# Mutational analysis of a minibinder for aspartate 1-decarboxylase

The target is bacterial aspartate 1-decarboxylase, which converts aspartate to β-alanine. The site is a surface of β-strands and neighbouring loops that mixes hydrophobic, polar and charged side chains. The binder is a 64-residue miniprotein.

Target sequence: MMRTIAKSKLHGLRVTATDLNYGGSLTLDADLLKAADLVAGERVQVVNLNNGHRLETYVIEGPAGSGECILNGPAALRGSPGDIVHVISYGLYPDGEDTRGLPKSVVVDESNRPLPG

Starting binder: DRKNIWYLVYRSKDTGEYYWLFVYDDGTVLVWDPDDTGETIPASEIEELVKKLNLELVMKEKKN

Computed backbone of the complex, before any changes:
């Protein structure tokens, strides 16, 4: 049996922009992708702390060091610039695999940079 | 409806875990705990929460 288990979670990300006229996705600074064990195209859940909305999409890579967190396409209707979100990724793990250290947690500062951890 | 006027982030000195607080103009605060459990409290109770959980302020941002 395979179990879907939370793999990583980015906490407290500030939405930097929304872009309704772009393909549905979440743009994240490449440094955030690396810190959260994410690759471009990976499925994520986005939870908006300001309004309680939850959505699923996939990540795309933004410039490293940019702090970008952009809600694109339909995701743009689920938040506004300045909103605070968590971004959660999941993995498939065989039954019996030790997942007790998951998810990998990354908290960010006001510029969307990973805080020391 | 209500307007978010402050965004506050605290970290527990005991556990290292984070709490996200949204302070609204109606005197209420939405508190998100590390497990994504939300609770609304009066703004007057922030100081008690900070003491109870041994929290330190990490970030404070005034909203427009």
């Amino acid at each position: 049996m395979m179990r879907t288990i939370a793999k990583s979670k980015l906490h407290g990300l500030r939405v930097t922009a929304t872009d309704l006229n772009y393909g549905g996705s979440l743009t994240l600074d490449a440094d955030l992708l690396k810190a959260a064990d994410l690759v471009a195209g990976e499925r994520v859940q986005v939870v908006n702390l300001n309004n309680g909305h939850r959505l699923e999409t996939y990540v795309i890579e933004g410039p490293a060091g940019s702090g970008e967190c952009i809600l694109n396409g339909p995701a743009a209707l689920r938040g506004s610039p300045g909103d605070i979100v968590h971004v959660i990724s999941y993995g498939l793990y065989p039954d019996g695999e030790d997942t007790r250290g998951l998810p990998k947690s990354v908290v960010v500062d006001e510029s969307n940079r990973p805080l020391p951890g | 409806d209500r307007k978010n006027i402050w965004y506050l982030v605290y970290r527990s000195k005991d556990t290292g875990e984070y709490y996200w607080l949204f302070v609204y103009d109606d005197g209420t605060v939405l508190v998100w705990d590390p497990d994504d459990t939300g609770e609304t409290i009066p703004a007057s109770e922030i100081e008690e929460l900070v003491k109870k959980l041994n929290l330190e302020l990490v970030m404070k941002e005034k909203k427009n």

All structures and binding outcomes here are computed, and none has been tested experimentally. Each mutant is built on and compared with the reference, the best design so far. Mutations are always in the binder, and the contact partners named belong to the target.

## 1. Y18V+W20H+F22V

On the binder's second strand, Tyr18 rests on target Val107 and Leu115, Trp20 on His11, Gly12, Leu49 and His86, and Phe22 on Leu49, Asn50 and Ile84. Our calculations indicate that the mutations disfavor complex formation. No reliable binding mode emerges, probably because shrinking the whole aromatic row removes too much buried surface.

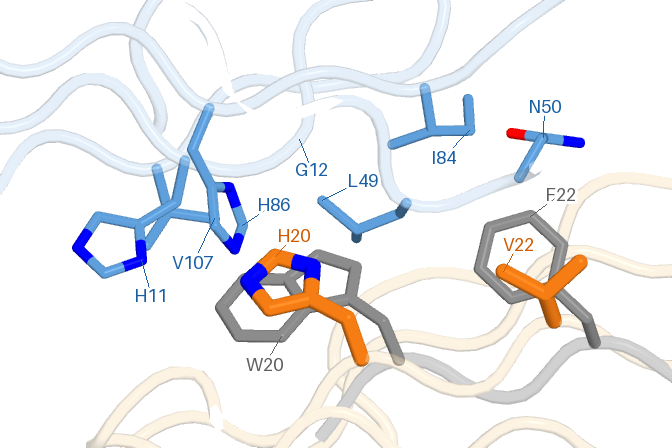
W20H and F22V near target His11, Leu49, Ile84 and His86, with old side chains gray, new ones orange and target residues blue. In every panel, a dashed line is a polar contact in that particular model; the text goes by what most predictions agree on, which may be fewer bonds.

## 2. Y7L+F22Q+L30M

Binder Tyr7, on the first strand, shares target Ile84 with Phe22, while Leu30 only grazes Leu49. The mutant's predicted grip on the target loosens. Its placement is uncertain, but losing both rings around Ile84, one to a polar amide, plausibly weakens this hydrophobic patch.

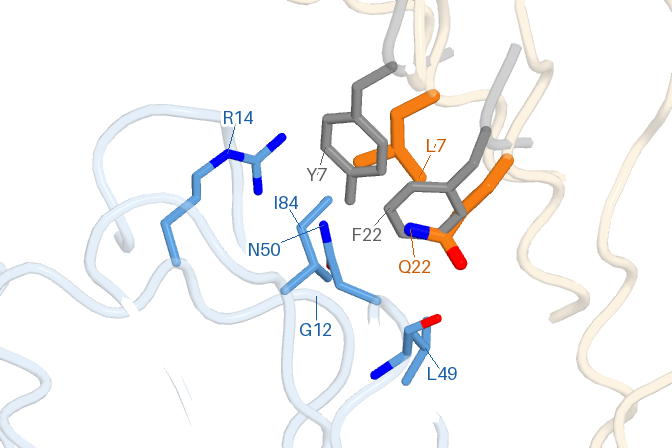
F22Q and Y7L beside target Leu49, Asn50 and Ile84.

## 3. D36L+K63N

Binder Asp36, on the fourth strand, forms a salt bridge with target Lys9 and a hydrogen bond with His86. Lys63 lies near the like-charged Arg14. Modelled engagement of the target wanes, and no dependable pose results. Leucine cannot make aspartate's polar contacts, which may outweigh any relief of repulsion at position 63.

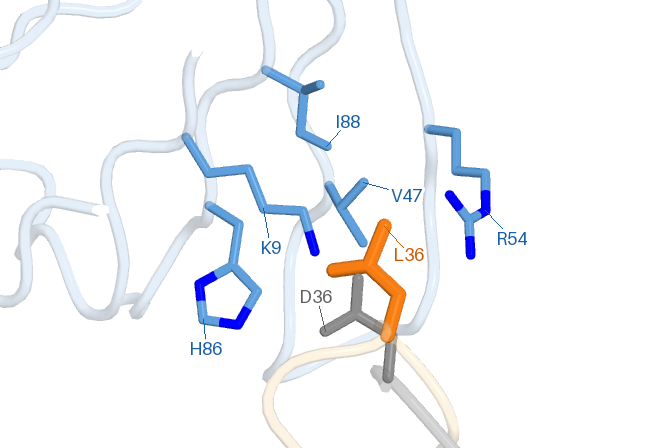
D36L with target Lys9, Arg54 and His86.

## 4. F22W+W32V+E61W

Binder Phe22 and third-strand Trp32 both contact target Leu49, with Trp32 also hydrogen-bonding to its backbone. Glu61, on the fifth strand, pairs with Arg14. Per the model, these mutations probably lower affinity. The complex is too uncertain to interpret, although valine lacks tryptophan's hydrogen-bond donor and Trp61 cannot form a salt bridge.

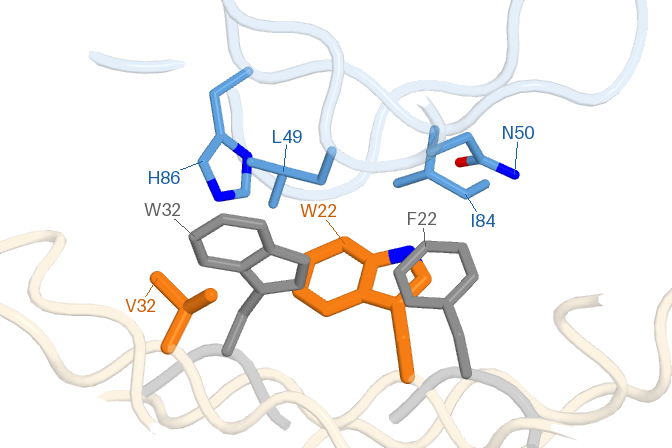
F22W and W32V around target Leu49, Asn50 and His86.

## 5. P34M+L49F

Binder Pro34, in a loop, scarcely reaches target Lys9, and the binder's own Leu49, in its helix, has no stable target contact. The mutant is predicted to bind far more avidly and becomes the reference. Met34 lies against target His11 and hydrogen-bonds to Lys9 through its backbone. Replacing proline frees a backbone NH and adds reach, a likely benefit, though binder Phe49 could help indirectly without touching the target.

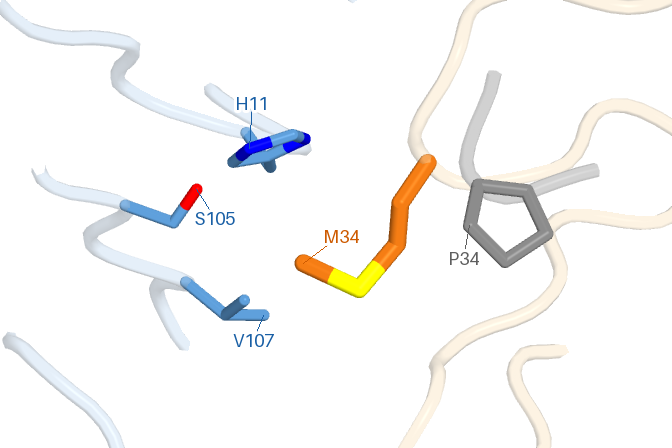
P34M with target His11, Ser105 and Val107.

## 6. F22L+D35N+M59K

Binder Phe22 covers target Leu49, Asn50 and Ile84, Asp35 brushes Lys9, and fifth-strand Met59 lies on Asp109 and Glu110. The calculations indicate that this set disfavors binding. Leu22 retains only Asn50, Lys59 retains only Glu110, and Asn35 makes no lasting contact. Met34 also loses its bond to Lys9. New hydrogen bonds from binder Asn4 and Tyr24 to Asn50 apparently do not repay the reduced packing.

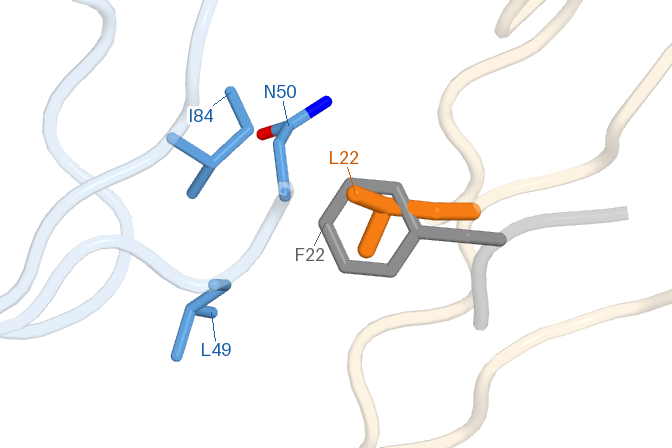
F22L beside target Leu49, Asn50 and Ile84.

## 7. W20F+M34R

Binder Trp20 and Met34 both lean on target His11, with Trp20 extending to Gly12, Leu49 and His86. The predicted grip loosens sharply, leaving no credible pose. A smaller ring may underfill the site, and arginine brings positive charge toward target Lys9, but the effects cannot be separated.

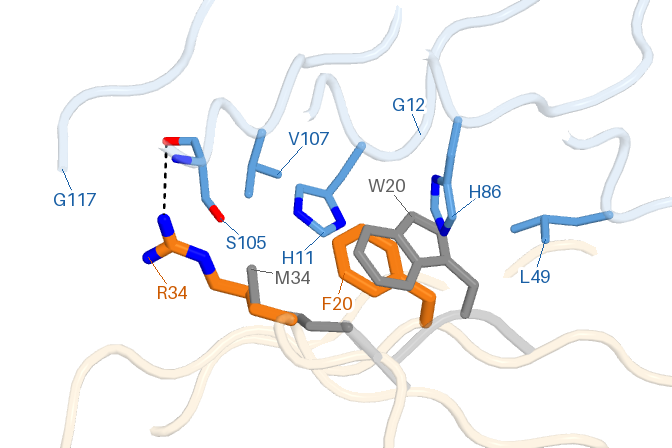
W20F and M34R near target His11, Leu49, His86 and Val107.

## 8. Y18W+M59R

Binder Tyr18 contacts target Val107 and Leu115, while Met59 contacts Asp109 and Glu110. Computed engagement intensifies, and both mutations are carried forward. Trp18 meets the same hydrophobic partners with a larger ring. Arg59 preserves methionine's packing and adds a hydrogen bond to the Val108 backbone, placing positive charge by an acidic stretch. Either change could explain the gain.

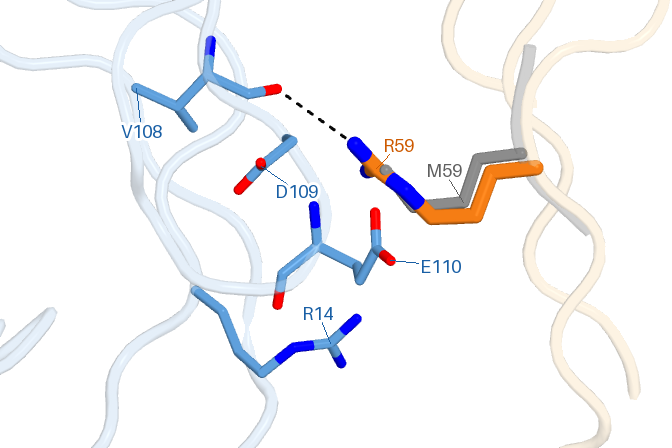
M59R with target Val108, Asp109 and Glu110.

## 9. W20F+R59M

Binder Trp20 spans target His11, Gly12, Leu49 and His86, and Arg59 engages Val108 through Glu110. According to the model, this pair probably lowers affinity. Phe20 touches just His11 and Val107, Met59 lacks the Val108 bond, and binder Trp32 loses its bond to Leu49, although Lys63 gains one to Gly82. Phenylalanine seems too small to bridge tryptophan's partners.

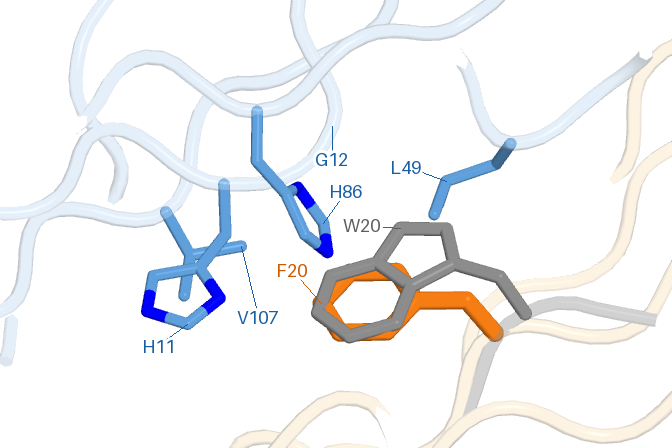
W20F among target His11, Gly12, Leu49, His86 and Val107.

## 10. Y7F+R59M+E61V

Binder Tyr7 sits on target Ile84, Arg59 bonds to Val108, and Glu61 pairs with Arg14. This mutant is expected to bind much less avidly than the reference. Phe7 keeps Ile84, but the Val108 bond and Arg14 salt bridge disappear, with Val61 merely skimming Glu110. Stripping both charges from the fifth strand is the likeliest cause.

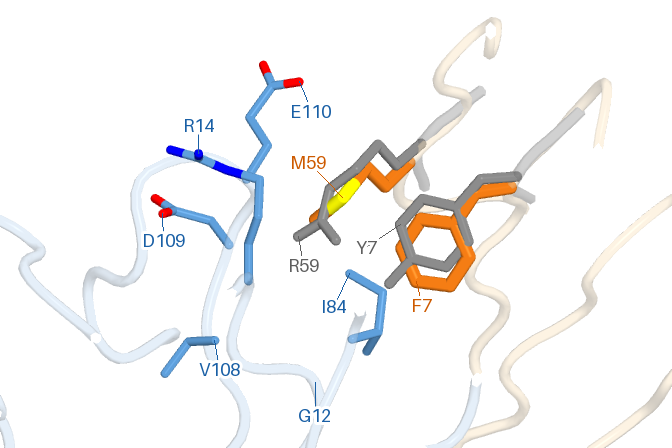
R59M and Y7F with target Ile84, Val108, Asp109 and Glu110.

## 11. Y7N+K63R

Binder Tyr7 contacts target Ile84, and Lys63 remains near Arg14. The calculations strongly disfavor this complex. Asn7 trades Ile84 for a hydrogen bond to the Gly82 backbone, while Arg63 bonds to the Pro81 backbone, touches Gly82 and pairs with Asp83. Meanwhile, binder Met34 loses its Lys9 bond and Arg59 leaves Val108 and Asp109. The added polar contacts appear to come at the expense of more valuable ones.

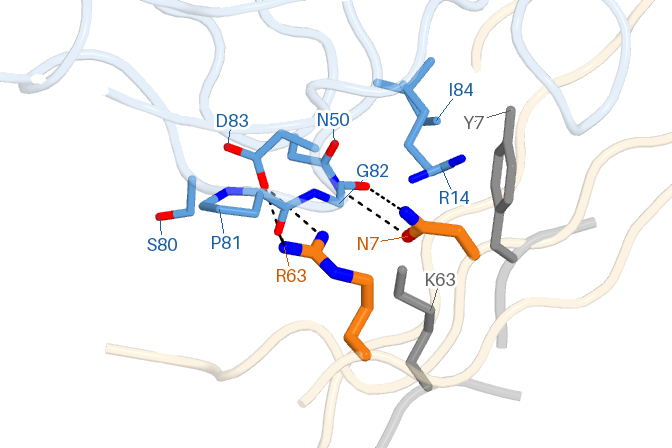
K63R and Y7N near target Pro81, Gly82, Asp83 and Ile84.

## 12. W20T+E61N

Binder Trp20 fills the space between target His11, Gly12, Leu49 and His86, and Glu61 pairs with Arg14. The modelled grip loosens greatly. Thr20 has no persistent partner, and Asn61 rests on Glu110 instead of Arg14. The binder shifts, gaining bonds to target Pro116 and Gly117, while Phe22 leaves Asn50 and Ile84 and Trp32 loses its Leu49 bond. The replaced residues probably help hold the binder in register.

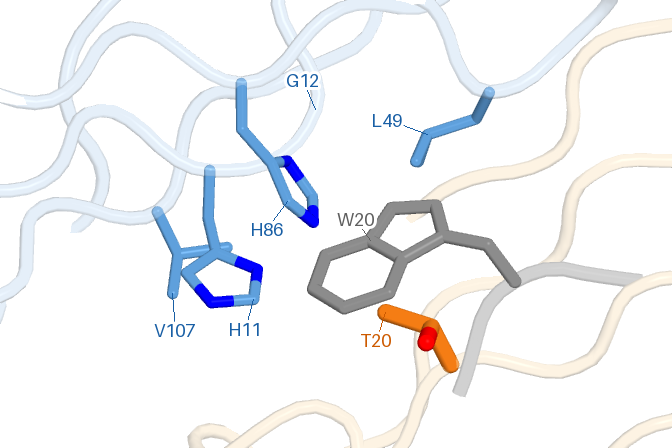
W20T with target His11, Gly12, Leu49 and His86.

## 13. N4Q+I5L+T37N

Binder Asn4, in a loop, just reaches target Asn50, whereas the strand residues Ile5 and Thr37 have no regular partner. Predicted engagement intensifies, making this mutant the reference. Gln4 hydrogen-bonds to Asn50, perhaps thanks to its extra length, while Leu5 and Asn37 remain out of contact. Binder Asp36 exchanges its His86 bond for an Arg54 salt bridge, but that also happens in mutant 10, so it is not a sufficient explanation.

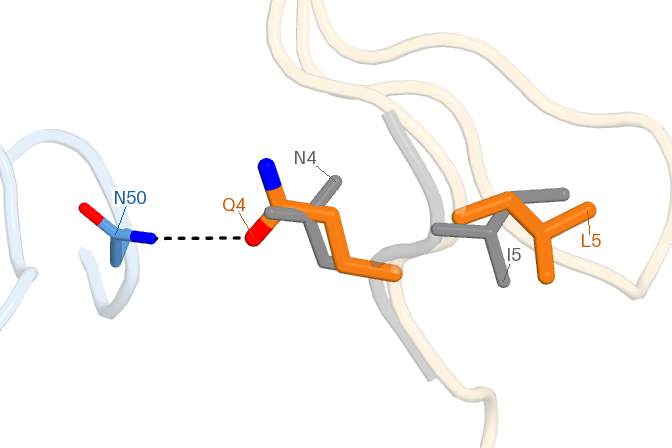
N4Q and I5L near target Asn50.

## 14. Y7L+R59T+E61I

Binder Tyr7 covers target Ile84, Arg59 engages Val108 through Glu110, and Glu61 pairs with Arg14. Per the model, affinity probably falls steeply. Leu7 still meets Ile84, but Thr59 and Ile61 touch only Glu110, and binder Asp36 loses Arg54. As in mutant 10, neutral side chains appear poorly matched to this charged surface.

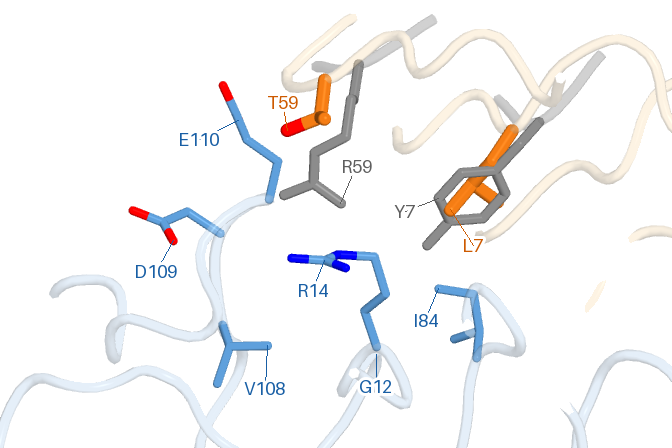
R59T and Y7L with target Ile84, Val108, Asp109 and Glu110.

## 15. Y7L+W32Y

Binder Tyr7 contacts target Ile84, and Trp32 both touches and hydrogen-bonds to Leu49. The mutant is predicted to bind less avidly. Both replacements preserve those interactions, so their own contacts do not explain the decline. Smaller side chains may subtly reseat the binder: Trp20 leaves Leu49, and the salt bridges to target Arg14 and Arg54 give way while hydrogen bonds form to Gly12, Gly82 and His86.

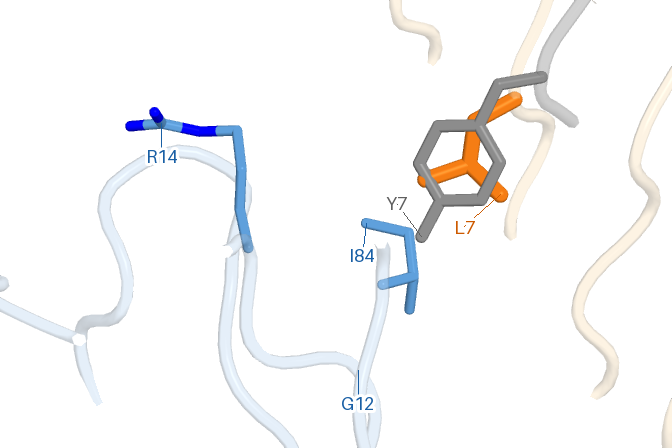
Y7L with target Gly12, Arg14 and Ile84.

## 16. D1S+D36S+G38P

Binder Asp36 forms salt bridges with target Lys9 and Arg54, while Asp1 and Gly38 make no sustained contact. The calculations indicate that these mutations favor complex formation, and all are retained. Ser36 hydrogen-bonds to Lys9, and Ser1 and Pro38 remain without partners. Binder Trp32 gains Val47 and Gly52, and the Asp33 backbone bonds to His86, although Arg59 loses its Val108 bond. A smaller residue at 36 or stiffening by proline may let this region settle closer.

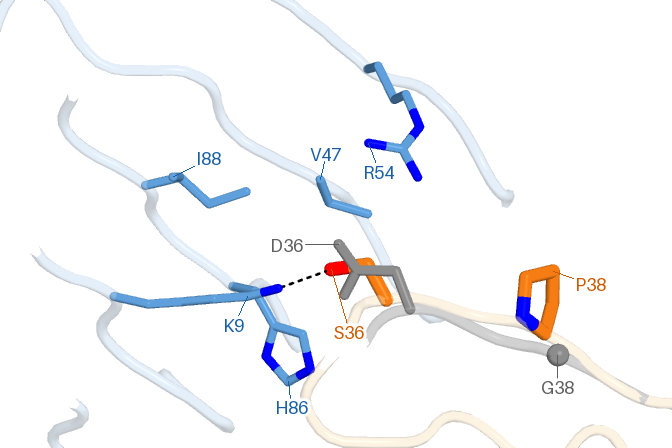
D36S and G38P near target Lys9, Val47, Arg54 and His86.

## 17. W18Y+M34D+R59M

Binder Trp18 lies on target Val107 and Leu115. Met34 now makes backbone bonds to Lys9 and His11, and Arg59 has a salt bridge with Glu110. The computed grip loosens markedly. Tyr18 keeps its partners and Met59 packs without the salt bridge, but Asp34 hardly reaches Lys9 or His11. Binder Trp32 also loses Val47, and Asp33 loses His86. A short carboxylate seems unable to seat this loop as methionine does.

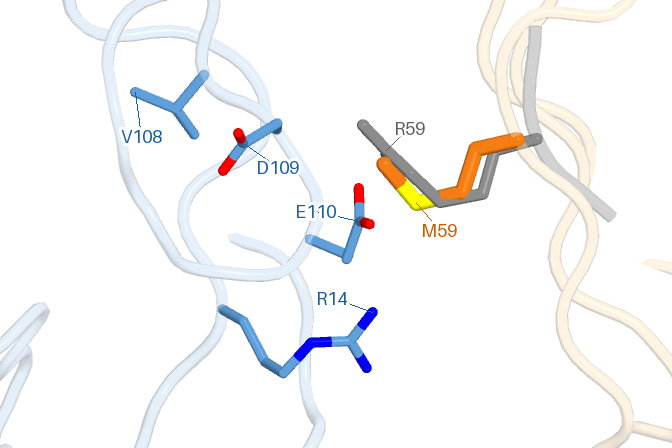
R59M with target Val108, Asp109 and Glu110.

## 18. R59K+E61R

Binder Arg59 contacts target Asp109 and pairs with Glu110, while Glu61 pairs with Arg14. Predicted engagement wanes considerably. Lys59 only rests against Glu110, whose salt bridge passes to Arg61. Reversing the charge at 61 leaves target Arg14 without its partner and may add repulsion.

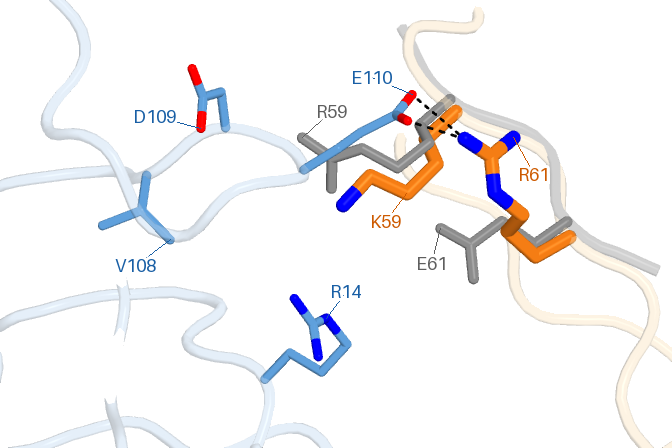
R59K and E61R with target Arg14, Asp109 and Glu110.

## The best design and what the predictions favor

Mutant 16 is the best overall, with a confidently modelled interface and predicted binding far better than the starting binder's. It carries D1S+N4Q+I5L+Y18W+P34M+D36S+T37N+G38P+L49F+M59R.

Final binder: SRKQLWYLVYRSKDTGEWYWLFVYDDGTVLVWDMDSNPETIPASEIEEFVKKLNLELVRKEKKN

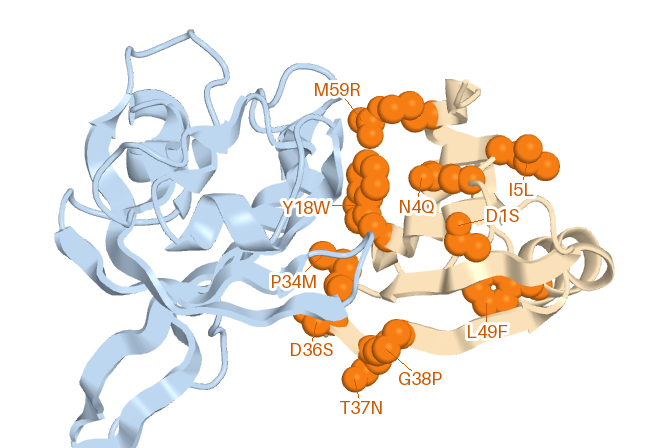
The final complex, with the target pale blue, the binder pale orange and side chains that differ from the start shown as orange spheres.

Every mutant combines changes, so preferences at individual positions are inferences. The predictions favor a broad aromatic face on the binder: Trp20 across target His11, Gly12, Leu49 and His86, Phe22 and Tyr7 around Ile84, Trp18 on Val107 and Leu115, and Trp32 on Leu49 with a hydrogen bond to its backbone.

Alongside this face, they favor methionine at binder position 34, packing on target His11 with its backbone available for hydrogen bonds, and a small polar residue at 36 facing Lys9. The fifth strand does best with complementary charges, Arg59 toward target Asp109 and Glu110, and Glu61 toward Arg14.

The predictions argue against shrinking the aromatics, enlarging Phe22, placing a charge at 34 or leucine at 36, and neutralizing or reversing the charges at 59 and 61. New peripheral polar contacts appear to be a poor trade when they displace the established packing.